A small designed binder against a SnoaL-like domain protein

The target in this lesson was a SnoaL-like domain-containing protein from Pseudomonadota, and the binder was a minibinder of 86 residues. Structures and outcomes alike were computed, not measured: each reported effect rests on how a structure prediction model scored the interface, and whether any of these designs really binds is unknown.

Target sequence: MSWRGKSGSTNRLAQTRSDAMSQQAAVVADNSPSLDLINQINDAFNSNDVSGIMPFFTDDACFNTTRGPGVEGSTYQGKKAIAEAFQALFDSVETVRWEPTDVRIAGDKVYCEYMRKARSKDGDETEWMTIDVISFRDGLMTQKNSYTKVRNA

Starting binder sequence: GKRISLFQGELLSVDEDEDGTRTYQFIWDVYEVDEDGKQKFLDYLSEAEVKVEVFPEEPNDLKALAKTVEIGRQRVKEYFEELLKQ

Modelled complex:
């Protein structure tokens, strides 16, 4: 099953809610994203269009890449730096897409597993299993922390 | 014969000099592909770095970045294609 474009049918995953059913829901900020929002974000990434992606981030968002010089990869702070990181990725390949395989929502965090598929500019195709841990604030991504399997020869 | 395929260039770092010149470093996943299309991940290529400078007069960072990514891709590809000849 693959995600489809904006407004298309998607395979929805079960969501577990906290039972803090509680009595104080009206006074507690709920930063939990909906599955529909998560699907919209995935559609934006699969369009490979940085201008379509960036509105889903907060102004102060942080992106940690899968690789880089630090233990958390490279760190990109703010929309301008994040846009450069995504643009470099999209400029380096012919196409790339993320096909979701599982999504778990835990309060303001979302754990997205997917198959990342790419076509190189040399005409070859390959794929990686990946996971993103995404933190949300007021319906926008405020941190995206990416991990990937490393494939060796 | 065999050829080189580059699957992605992740942005590793961006440095900016006093005159506004930006230096980009990328890390590439580089594969050797044989005549049958069989892919071999070249282990040292997952750690390869390419430093590519962006000209200071380019005011649209994303267009300058696209030029820099392509320069880096060609440099990495040429380097490994030359190694294949040995």
């Amino acid at each position: 099953m693959s995600w489809r474009g904006k407004s298309g049918s998607t395979n929805r995953l079960a969501q577990t809610r906290s039972d803090a059913m509680s009595q104080q829901a009206a006074v507690v900020a709920d930063n939990s994203p909906s599955l529909d929002l998560i699907n919209q974000i995935n559609d934006a990434f699969n369009s490979n269009d940085v201008s379509g992606i960036m509105p889903f981030f907060t102004d102060d968002a942080c992106f940690n890449t899968t690789r880089g010089p630090g233990v958390e990869g490279s760190t990109y702070q703010g929309k301008k730096a994040i846009a450069e990181a995504f643009q470099a990725l999209f400029d380096s390949v012919e196409t790339v897409r993320w096909e979701p395989t599982d999504v778990r929502i835990a309060g303001d965090k979302v754990y997205c597993e997917y198959m990342r598929k790419a076509r190189s500019k040399d005409g070859d195709e390959t794929e990686w299993m990946t996971i993103d841990v995404i933190s949300f604030r007021d319906g926008l991504m405020t941190q995206k922390n990416s991990y990937t399997k490393v494939r060796n020869a | 014969g065999k050829r080189i395929s580059l699957f992605q260039g992740e942005l590793l770092s961006v440095d900016e000099d006093e005159d506004g010149t930006r230096t980009y470093q990328f890390i590439w996943d580089v594969y050797e592909v044989d005549e049958d299309g069989k892919q071999k991940f070249l282990d040292y290529l997952s750690e390869a770095e390419v430093k590519v400078e962006v000209f200071p007069e380019e005011p649209n960072d994303l267009k300058a970045l696209a030029k820099t990514v392509e320069i880096g891709r060609q440099r990495v590809k040429e380097y490994f294609e030359e190694l294949l000849k040995q």

The starting binder had four strands followed by a helix, and it used both parts. On strand 1, the binder's Arg3 formed a salt bridge with the target's Asp124, Ser5 hydrogen-bonded to Ser120 and Asp124, and Phe7 lay against the target strand from Ser120 to Thr126. On strand 2, the backbones of Leu11 and Leu12 hydrogen-bonded to Tyr76, while the Leu11 side chain reached the target helix at Glu84 and Ala85. Asp29, on strand 3, paired with the target's Arg67. The binder's helix set Leu62, Leu65 and Val69 against the target helix, and its Arg73 and Lys77 both formed salt bridges with the target's Asp122. This was the first current lead, and each mutant below was compared with whichever design held that place at the time.

Leucine 65 to alanine: a worse binder, by prediction. In the binder's helix, Leu65 had packed against the target's Glu84, Gln87 and Ala88. Ala65 only grazed Glu84, and a new contact between the binder's Phe26 and Ala88 did not make up the difference. The likely reason is lost size, since alanine is too short to fill the space leucine had occupied. The current lead stayed as it was.

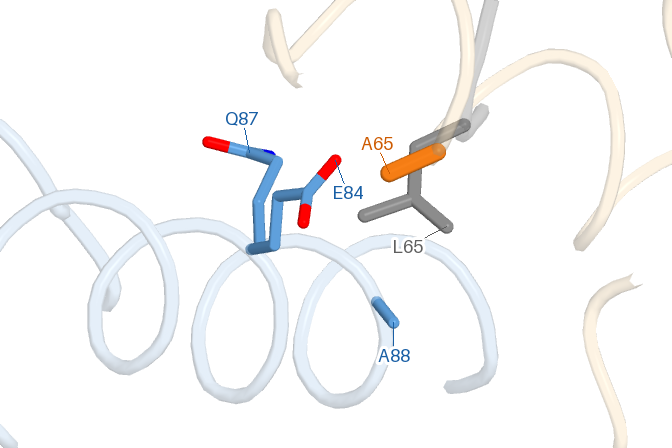
Close-up of leucine 65 to alanine, with the old side chain in gray, the new one in orange and the target's Glu84, Gln87 and Ala88 in blue. Each close-up shows one of several predicted models, with close polar atoms joined by dashes; only those that persist from model to model count as bonds in the text.

If aspartate 29 on strand 3 were changed to proline, binding would probably be badly compromised. Asp29 had held a salt bridge with the target's Arg67, and Pro29 kept no lasting contact with the target at all. Proline has no charge to offer an arginine, which probably explains part of the loss. The mutation was not carried forward.

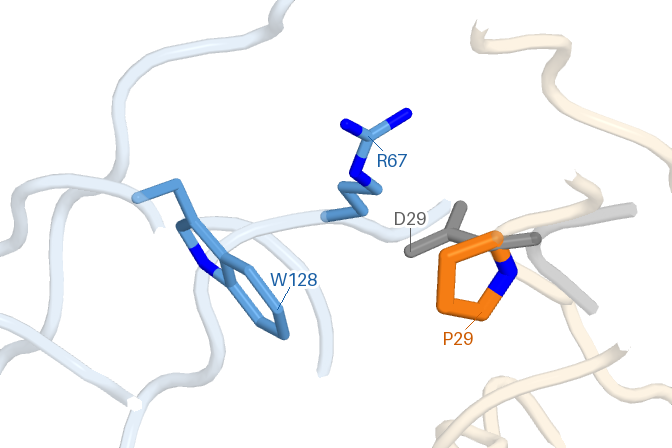
Close-up of aspartate 29 to proline, with the target's Arg67 and Trp128.

The complex between the target and the glutamate 10 to valine mutant was predicted to bind about as tightly as the current lead. On strand 2, Glu10 had hydrogen-bonded to the target's Thr66, whereas Val10 made only slight contact with Thr65 and Arg67. That hydrogen bond therefore seems to have contributed little in this setting. With nothing gained, the lead was unchanged.

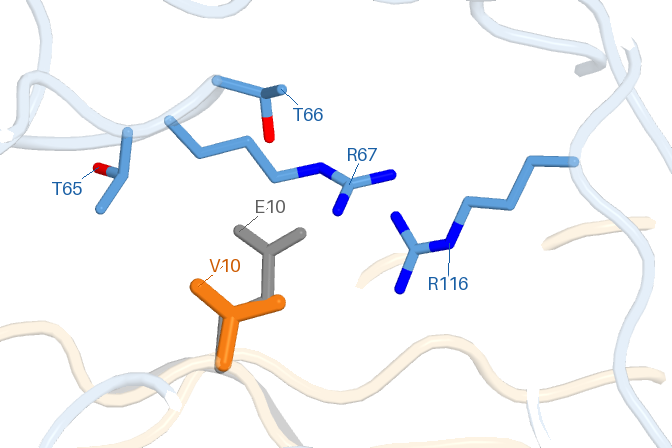
Close-up of glutamate 10 to valine, with the target's Thr65, Thr66, Arg67 and Arg116.

Annotation for leucine 11 to alanine with phenylalanine 41 to tyrosine: affinity-neutral, as predicted. Leu11 had packed on the target's Tyr76, Glu84 and Ala85, and Ala11 lost nearly all of that, along with its backbone hydrogen bond to Tyr76. On strand 4, Phe41 had covered Arg151 and Asn152; Tyr41 kept Asn152 and added a backbone hydrogen bond to it. A loss at one position may have been offset at the other, but the pair cannot show this. Neither mutation was kept.

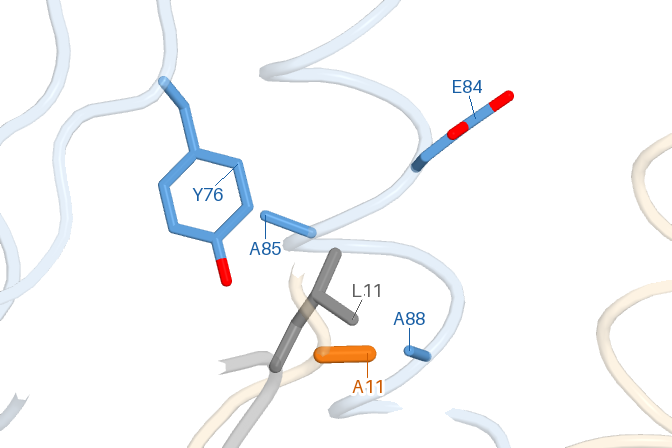
Close-up of leucine 11 to alanine, with the target's Tyr76, Glu84, Ala85 and Ala88.

Here's the takeaway for serine 5 to glutamine: predicted binding deteriorated sharply. Ser5, on strand 1, had hydrogen-bonded to the target's Ser120 and Asp124 and rested against Asp124. With Gln5, the model could no longer place the binder reliably. Glutamine can also form hydrogen bonds, so its greater length is the more likely problem. Serine stayed.

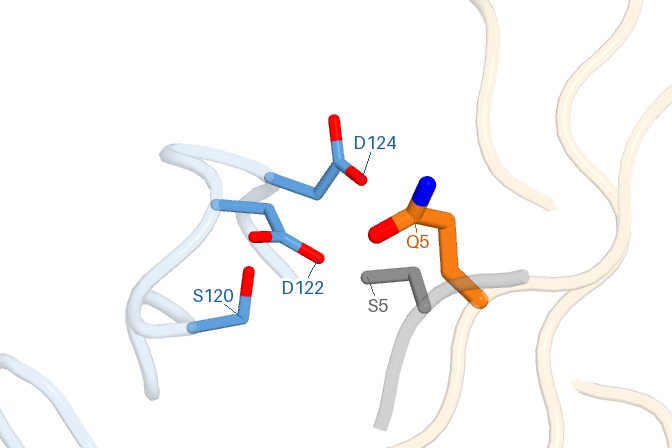
Close-up of serine 5 to glutamine, with the target's Ser120, Asp122 and Asp124.

Here's my read on aspartate 29 to glutamate: probably a large loss in affinity. Glutamate carries the same negative charge as aspartate, yet the prediction gave no dependable arrangement in which it met the target's Arg67. Charge alone was evidently not enough. The extra length of glutamate may not have suited this spot, and Asp29 remained in the current lead.

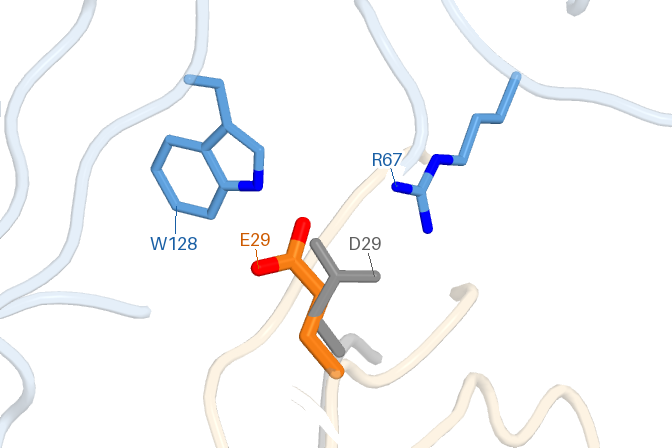
Close-up of aspartate 29 to glutamate, the mutant laid onto the earlier design's pose, with the target's Arg67 and Trp128.

Serine 5 to lysine: a far worse binder, according to the model. A positive charge near the target's Asp124 might look attractive on paper, but the binder's position on the target became uncertain, and the contacts Ser5 had made could not be relied on. Lysine, like glutamine, is much larger than serine, so limited room is an explanation that fits both mutants. The lead did not change.

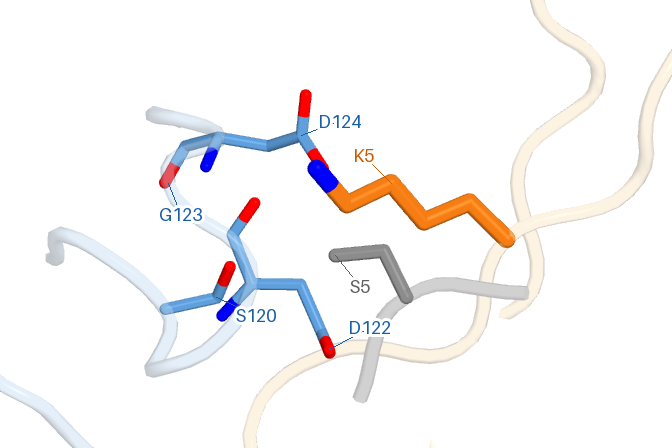
Close-up of serine 5 to lysine, the mutant laid onto the earlier design's pose, with the target's Ser120, Asp122, Gly123 and Asp124.

If serine 5 to lysine were combined with tyrosine 24 to lysine, binding would probably be severely compromised. Tyr24, on strand 3, had made only light contact with the target's Glu84, and a lysine there could in principle have paired with that acid. No trustworthy complex emerged. Since Lys5 alone had already been predicted to do great harm, this mutant says little about position 24. The pair was dropped.

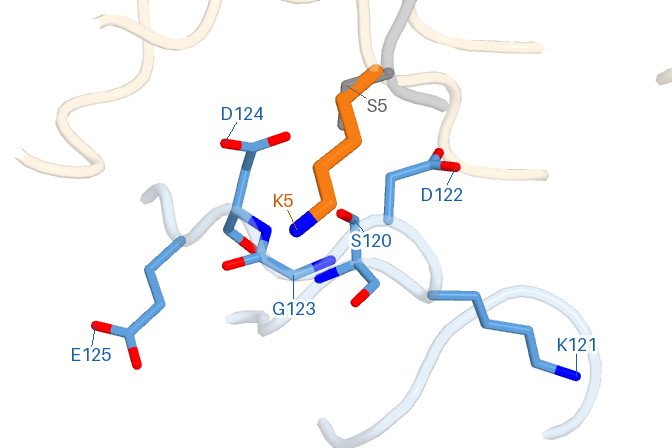
Close-up of serine 5 to lysine from the double mutant, laid onto the earlier design's pose, with the target's Ser120, Lys121, Asp122, Gly123, Asp124 and Glu125.

The complex between the target and the leucine 12 to valine mutant was predicted to bind about as tightly as the current lead. Val12, on strand 2, still packed on the target's Gly68 and kept its backbone hydrogen bond to Ser74, though the one to Tyr76 was gone. Valine is only slightly smaller than leucine and just as greasy, which probably explains the small effect. The lead kept its leucine.

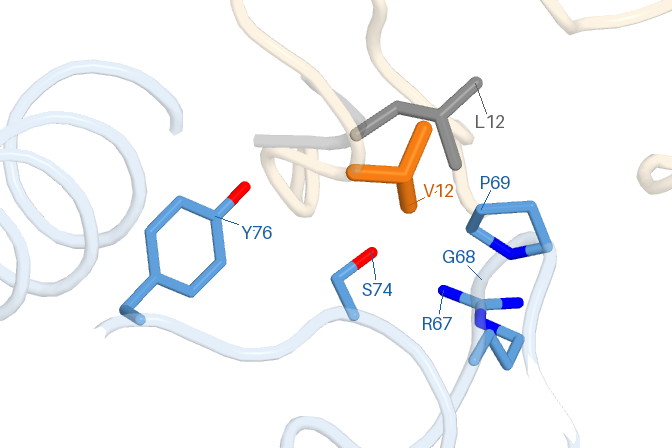
Close-up of leucine 12 to valine, with the target's Arg67, Gly68, Pro69, Ser74 and Tyr76.

Annotation for glutamine 8 to methionine, glutamate 10 to lysine and phenylalanine 41 to serine, made together: strongly affinity-reducing, by prediction. Gln8 had touched the target's Leu89 and Trp128 and hydrogen-bonded to Arg116, Glu10 had bonded to Thr66, and Phe41 had covered Arg151 and Asn152. None of these contacts could be traced in the mutant, whose placement was unreliable. Lys10 would bring positive charge toward Arg67, a possible contributor, but the three mutations cannot be separated. All were set aside.

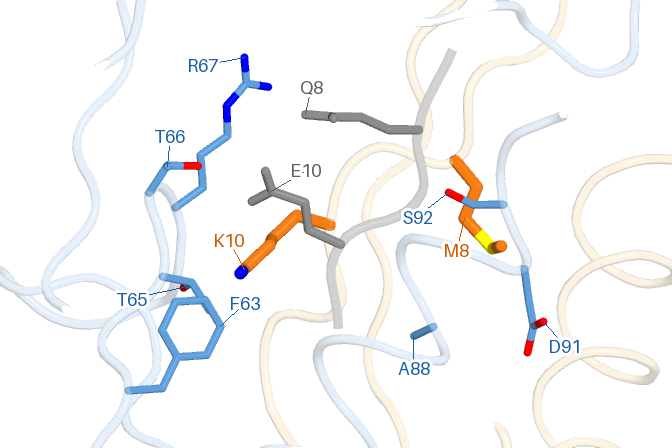
Close-up of glutamate 10 to lysine and glutamine 8 to methionine, the mutant laid onto the earlier design's pose, with the target's Phe63, Thr65, Thr66, Arg67, Ala88, Asp91 and Ser92.

Here's the takeaway for glycine 9 to serine, leucine 11 to tyrosine and arginine 73 to aspartate: predicted binding deteriorated sharply. Gly9 had made a backbone hydrogen bond to the target's Ser92, Leu11 had packed beside the target helix, and Arg73 had packed on Lys121 and formed a salt bridge with Asp122. The modelled complex lost its definition. Asp73 would face Asp122 with like charge, a plausible source of trouble, though the blame cannot be assigned among the three. The lead stood.

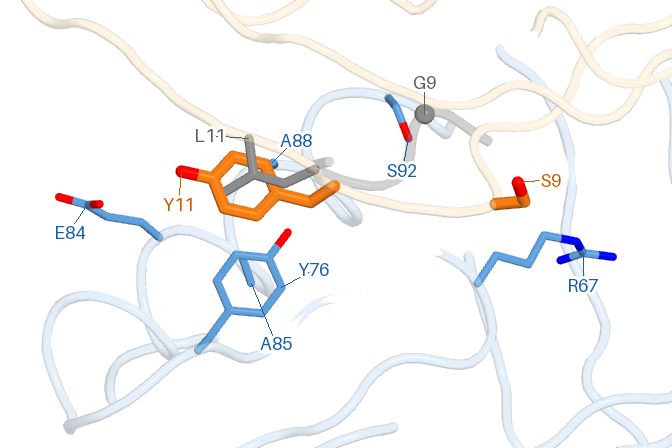
Close-up of leucine 11 to tyrosine and glycine 9 to serine, with the target's Arg67, Tyr76, Glu84, Ala85, Ala88 and Ser92.

Here's my read on leucine 6 to glutamine with arginine 73 to proline: probably a large loss in affinity. Leu6 had used its backbone to hydrogen-bond to the target's Asp122, the same residue that Arg73 reached from the helix. Afterward neither contact could be placed with confidence. Proline removes the positive charge and tends to disturb helices, so it may have done much of the harm, but Gln6 was never tested alone. Neither mutation was adopted.

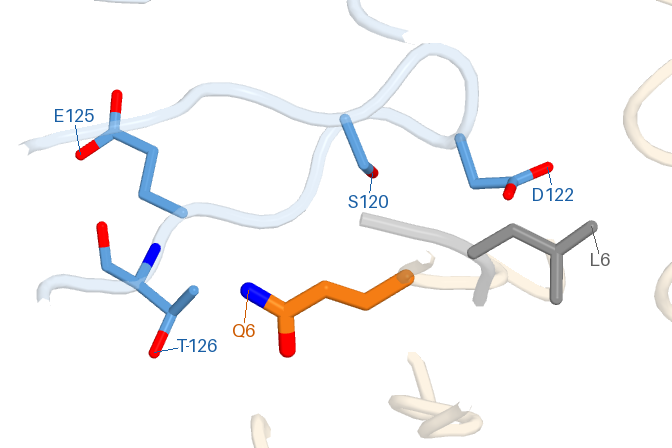
Close-up of leucine 6 to glutamine, the mutant laid onto the earlier design's pose, with the target's Ser120, Asp122, Glu125 and Thr126.

Glutamine 8 to asparagine with leucine 62 to proline: a better binder, by prediction. Asn8 kept the contacts with the target's Leu89, Trp128 and Arg116 and added a backbone hydrogen bond to Arg67. Pro62, in the helix, gave up leucine's packing on Gln87 and only brushed Asp91. Glu10 exchanged its bond to Thr66 for bonds to Ser74 and Tyr76, while Leu11 lost its packing on Tyr76 and Glu84. The shorter asparagine may have suited the loop, but the gain belongs to the pair. Both mutations entered the current lead.

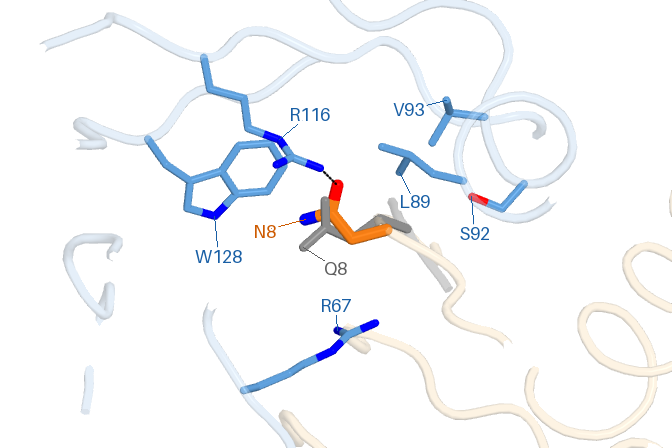
Close-up of glutamine 8 to asparagine, with the target's Arg67, Leu89, Ser92, Val93, Arg116 and Trp128.

If phenylalanine 7 to glutamine and lysine 38 to serine were made in this new lead, binding would probably be compromised. Phe7 had lain across the target's Ala118, Arg119, Ser120, Asp124, Thr126 and Trp128, and Gln7 kept only Thr126. Ser5 lost its bond to Ser120, though Leu11 regained Tyr76 and Glu84. Lys38 had no steady contact with the target, and neither did Ser38. The contacts do not settle which mutation was responsible, and the lead was retained.

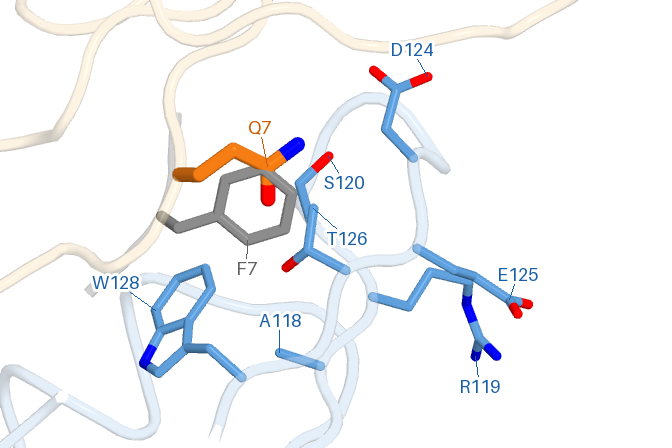
Close-up of phenylalanine 7 to glutamine, with the target's Ala118, Arg119, Ser120, Asp124, Glu125, Thr126 and Trp128.

The complex between the target and the mutant carrying phenylalanine 7 to glutamine, phenylalanine 41 to lysine and leucine 42 to methionine was predicted to bind more tightly than the current lead. Gln7 again kept only Thr126, so that loss of contact cannot by itself explain the previous result. Lys41 still packed on the target's Asn152 and gained a backbone-to-backbone hydrogen bond with it, while position 42 had no steady contact before or after. The new bond at Asn152 may have helped, but the credit is shared. All three mutations were carried forward.

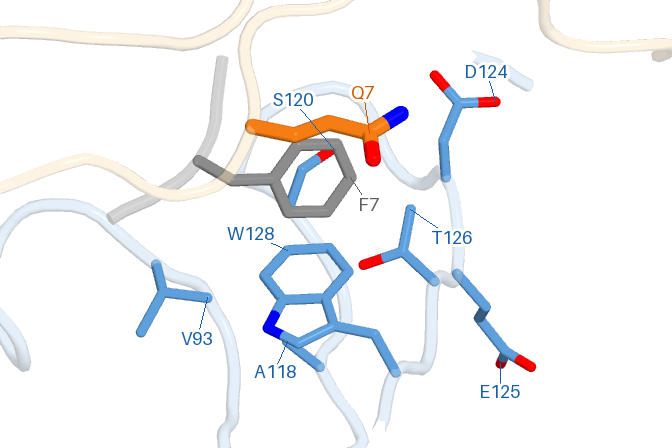
Close-up of phenylalanine 7 to glutamine in the triple mutant, with the target's Val93, Ala118, Ser120, Asp124, Glu125, Thr126 and Trp128.

Annotation for alanine 66 to leucine with valine 69 to histidine: strongly affinity-reducing, by prediction. Both positions lie on the binder's helix. Leu66 still packed on the target's Asp91, as Ala66 had, but His69 kept only Ser92, where Val69 had also met Ala88 and Asp91. Nearby, Leu11 lost Ala85 and Tyr24 lost Glu84. Histidine is bulkier and more polar than valine, which may explain part of the damage. The lead was left alone.

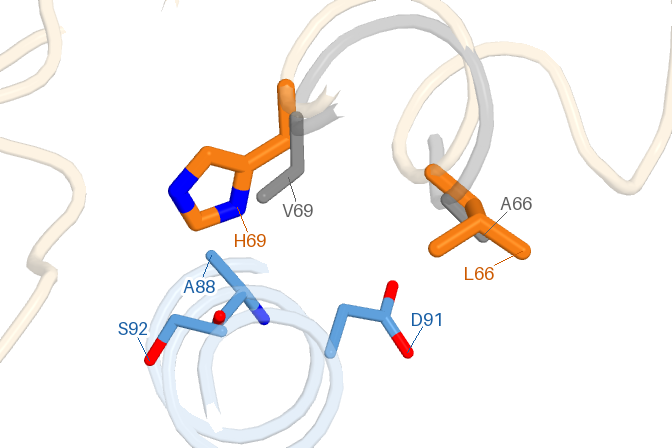
Close-up of valine 69 to histidine and alanine 66 to leucine, with the target's Ala88, Asp91 and Ser92.

Here's the takeaway for glutamate 47 to tyrosine with arginine 73 to glutamate: predicted binding deteriorated sharply. Glu47, on strand 4, had formed a salt bridge with the target's Arg67, and Arg73 had formed one with Asp122. The mutant gave no settled complex in which to look for replacements. Tyr47 carries no charge for Arg67, and Glu73 would repel Asp122, so either could have contributed. Both mutations were rejected.

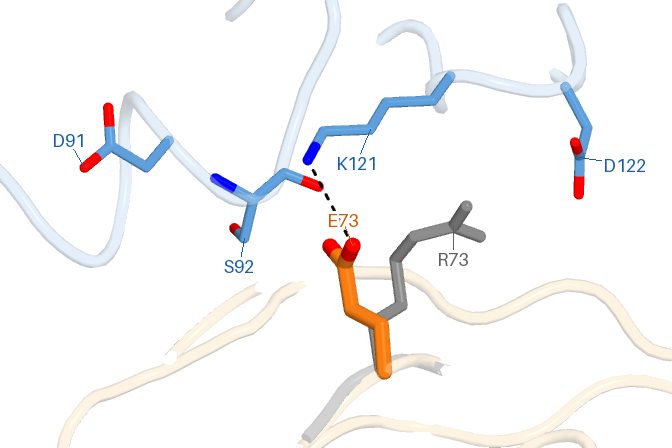
Close-up of arginine 73 to glutamate, with the target's Asp91, Ser92, Lys121 and Asp122.

Here's my read on aspartate 43 to arginine: probably a gain in affinity. Residue 43, on strand 4, had no steady contact with the target before or after. The changes were around it: Lys40 gained a salt bridge with the target's Asp124, Gln7 a hydrogen bond to Ser120, and Met42 packing on Thr126. Contacts with Glu125, Asn152 and Ala153 were lost. Swapping an acid for a base may have made this strand more welcome beside the target's acidic residues, though the contacts show no direct role for Arg43. It joined the current lead.

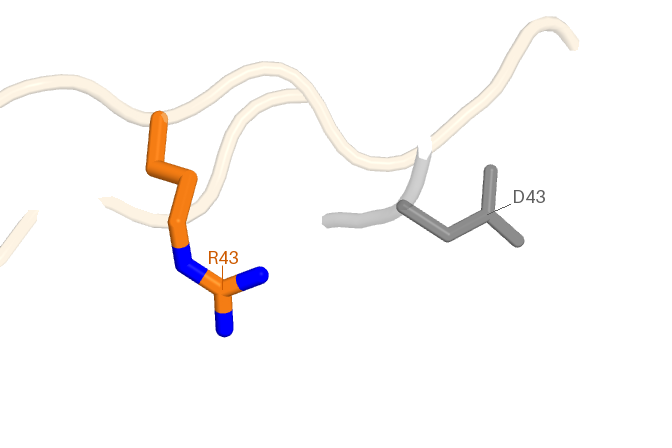
Close-up of aspartate 43 to arginine, the old binder laid onto the new pose, with no target residue close enough to be drawn.

Lysine 40 to aspartate with leucine 65 to tyrosine: a worse binder, by prediction. Asp40 lost the salt bridge with the target's Asp124 and would be expected to repel it. On the helix, Tyr65 packed on Gln87 and Ala88, and its side chain hydrogen-bonded to the backbone of Glu84, but Leu11 lost its contact with Ala88. The charge reversal may have outweighed what tyrosine gained, though the two were not tested apart. The lead remained in place.

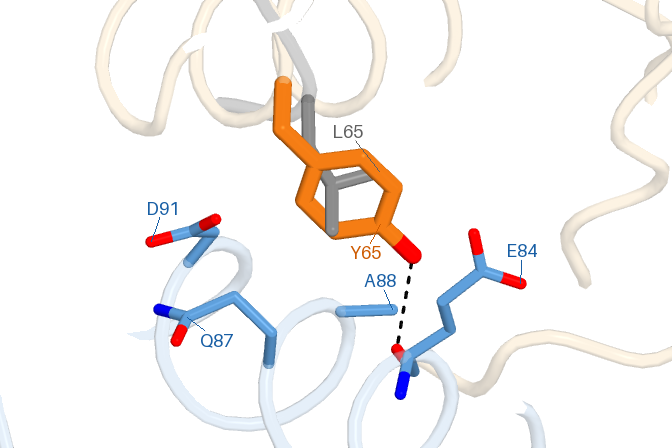
Close-up of leucine 65 to tyrosine, with the target's Glu84, Gln87, Ala88 and Asp91.

The best design overall was therefore the lead that took in aspartate 43 to arginine. It carried six mutations: Gln7, Asn8, Lys41, Met42, Pro62 and Arg43. It was predicted to be far better than the starting binder, with a confidently modelled interface.

Final binder sequence: GKRISLQNGELLSVDEDEDGTRTYQFIWDVYEVDEDGKQKKMRYLSEAEVKVEVFPEEPNDPKALAKTVEIGRQRVKEYFEELLKQ

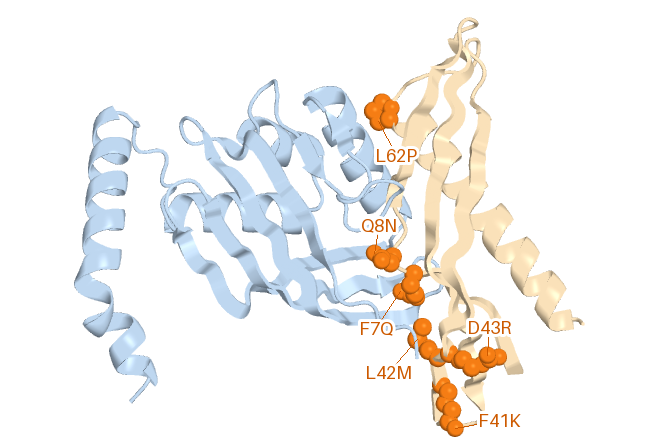
The whole final complex, with the target in pale blue, the binder in pale orange and the side chains that differ from the start as orange spheres.

What does this target want from a binder? The predictions favor matching its charges first. Its Arg67 calls for acids, and in the final model Glu10, Asp29 and Glu47 all paired with it. Position 29 was the strictest, since both proline and the longer glutamate were predicted to be very harmful. The target's Asp122 and Asp124 call for bases, supplied by Arg3, Lys40, Arg73 and Lys77. Every mutant that replaced Arg73 with an acid or proline fared far worse, though always with other mutations present. Position 5, close to Asp124, is an exception to simple charge matching: it favored small, polar serine over glutamine or lysine.

Against the target helix, the predictions favor modest greasy side chains: leucine at 65, where alanine was worse, and probably valine at 69. Strand 2 was more forgiving, with valine tolerated at 10 and 12. At position 8, asparagine looked suitable, and at 7, glutamine was acceptable in the right company, but neither was isolated. What to avoid is extra bulk where the fit is close, acids facing the target's aspartates, and trust in any single mutation that was only ever tested alongside others.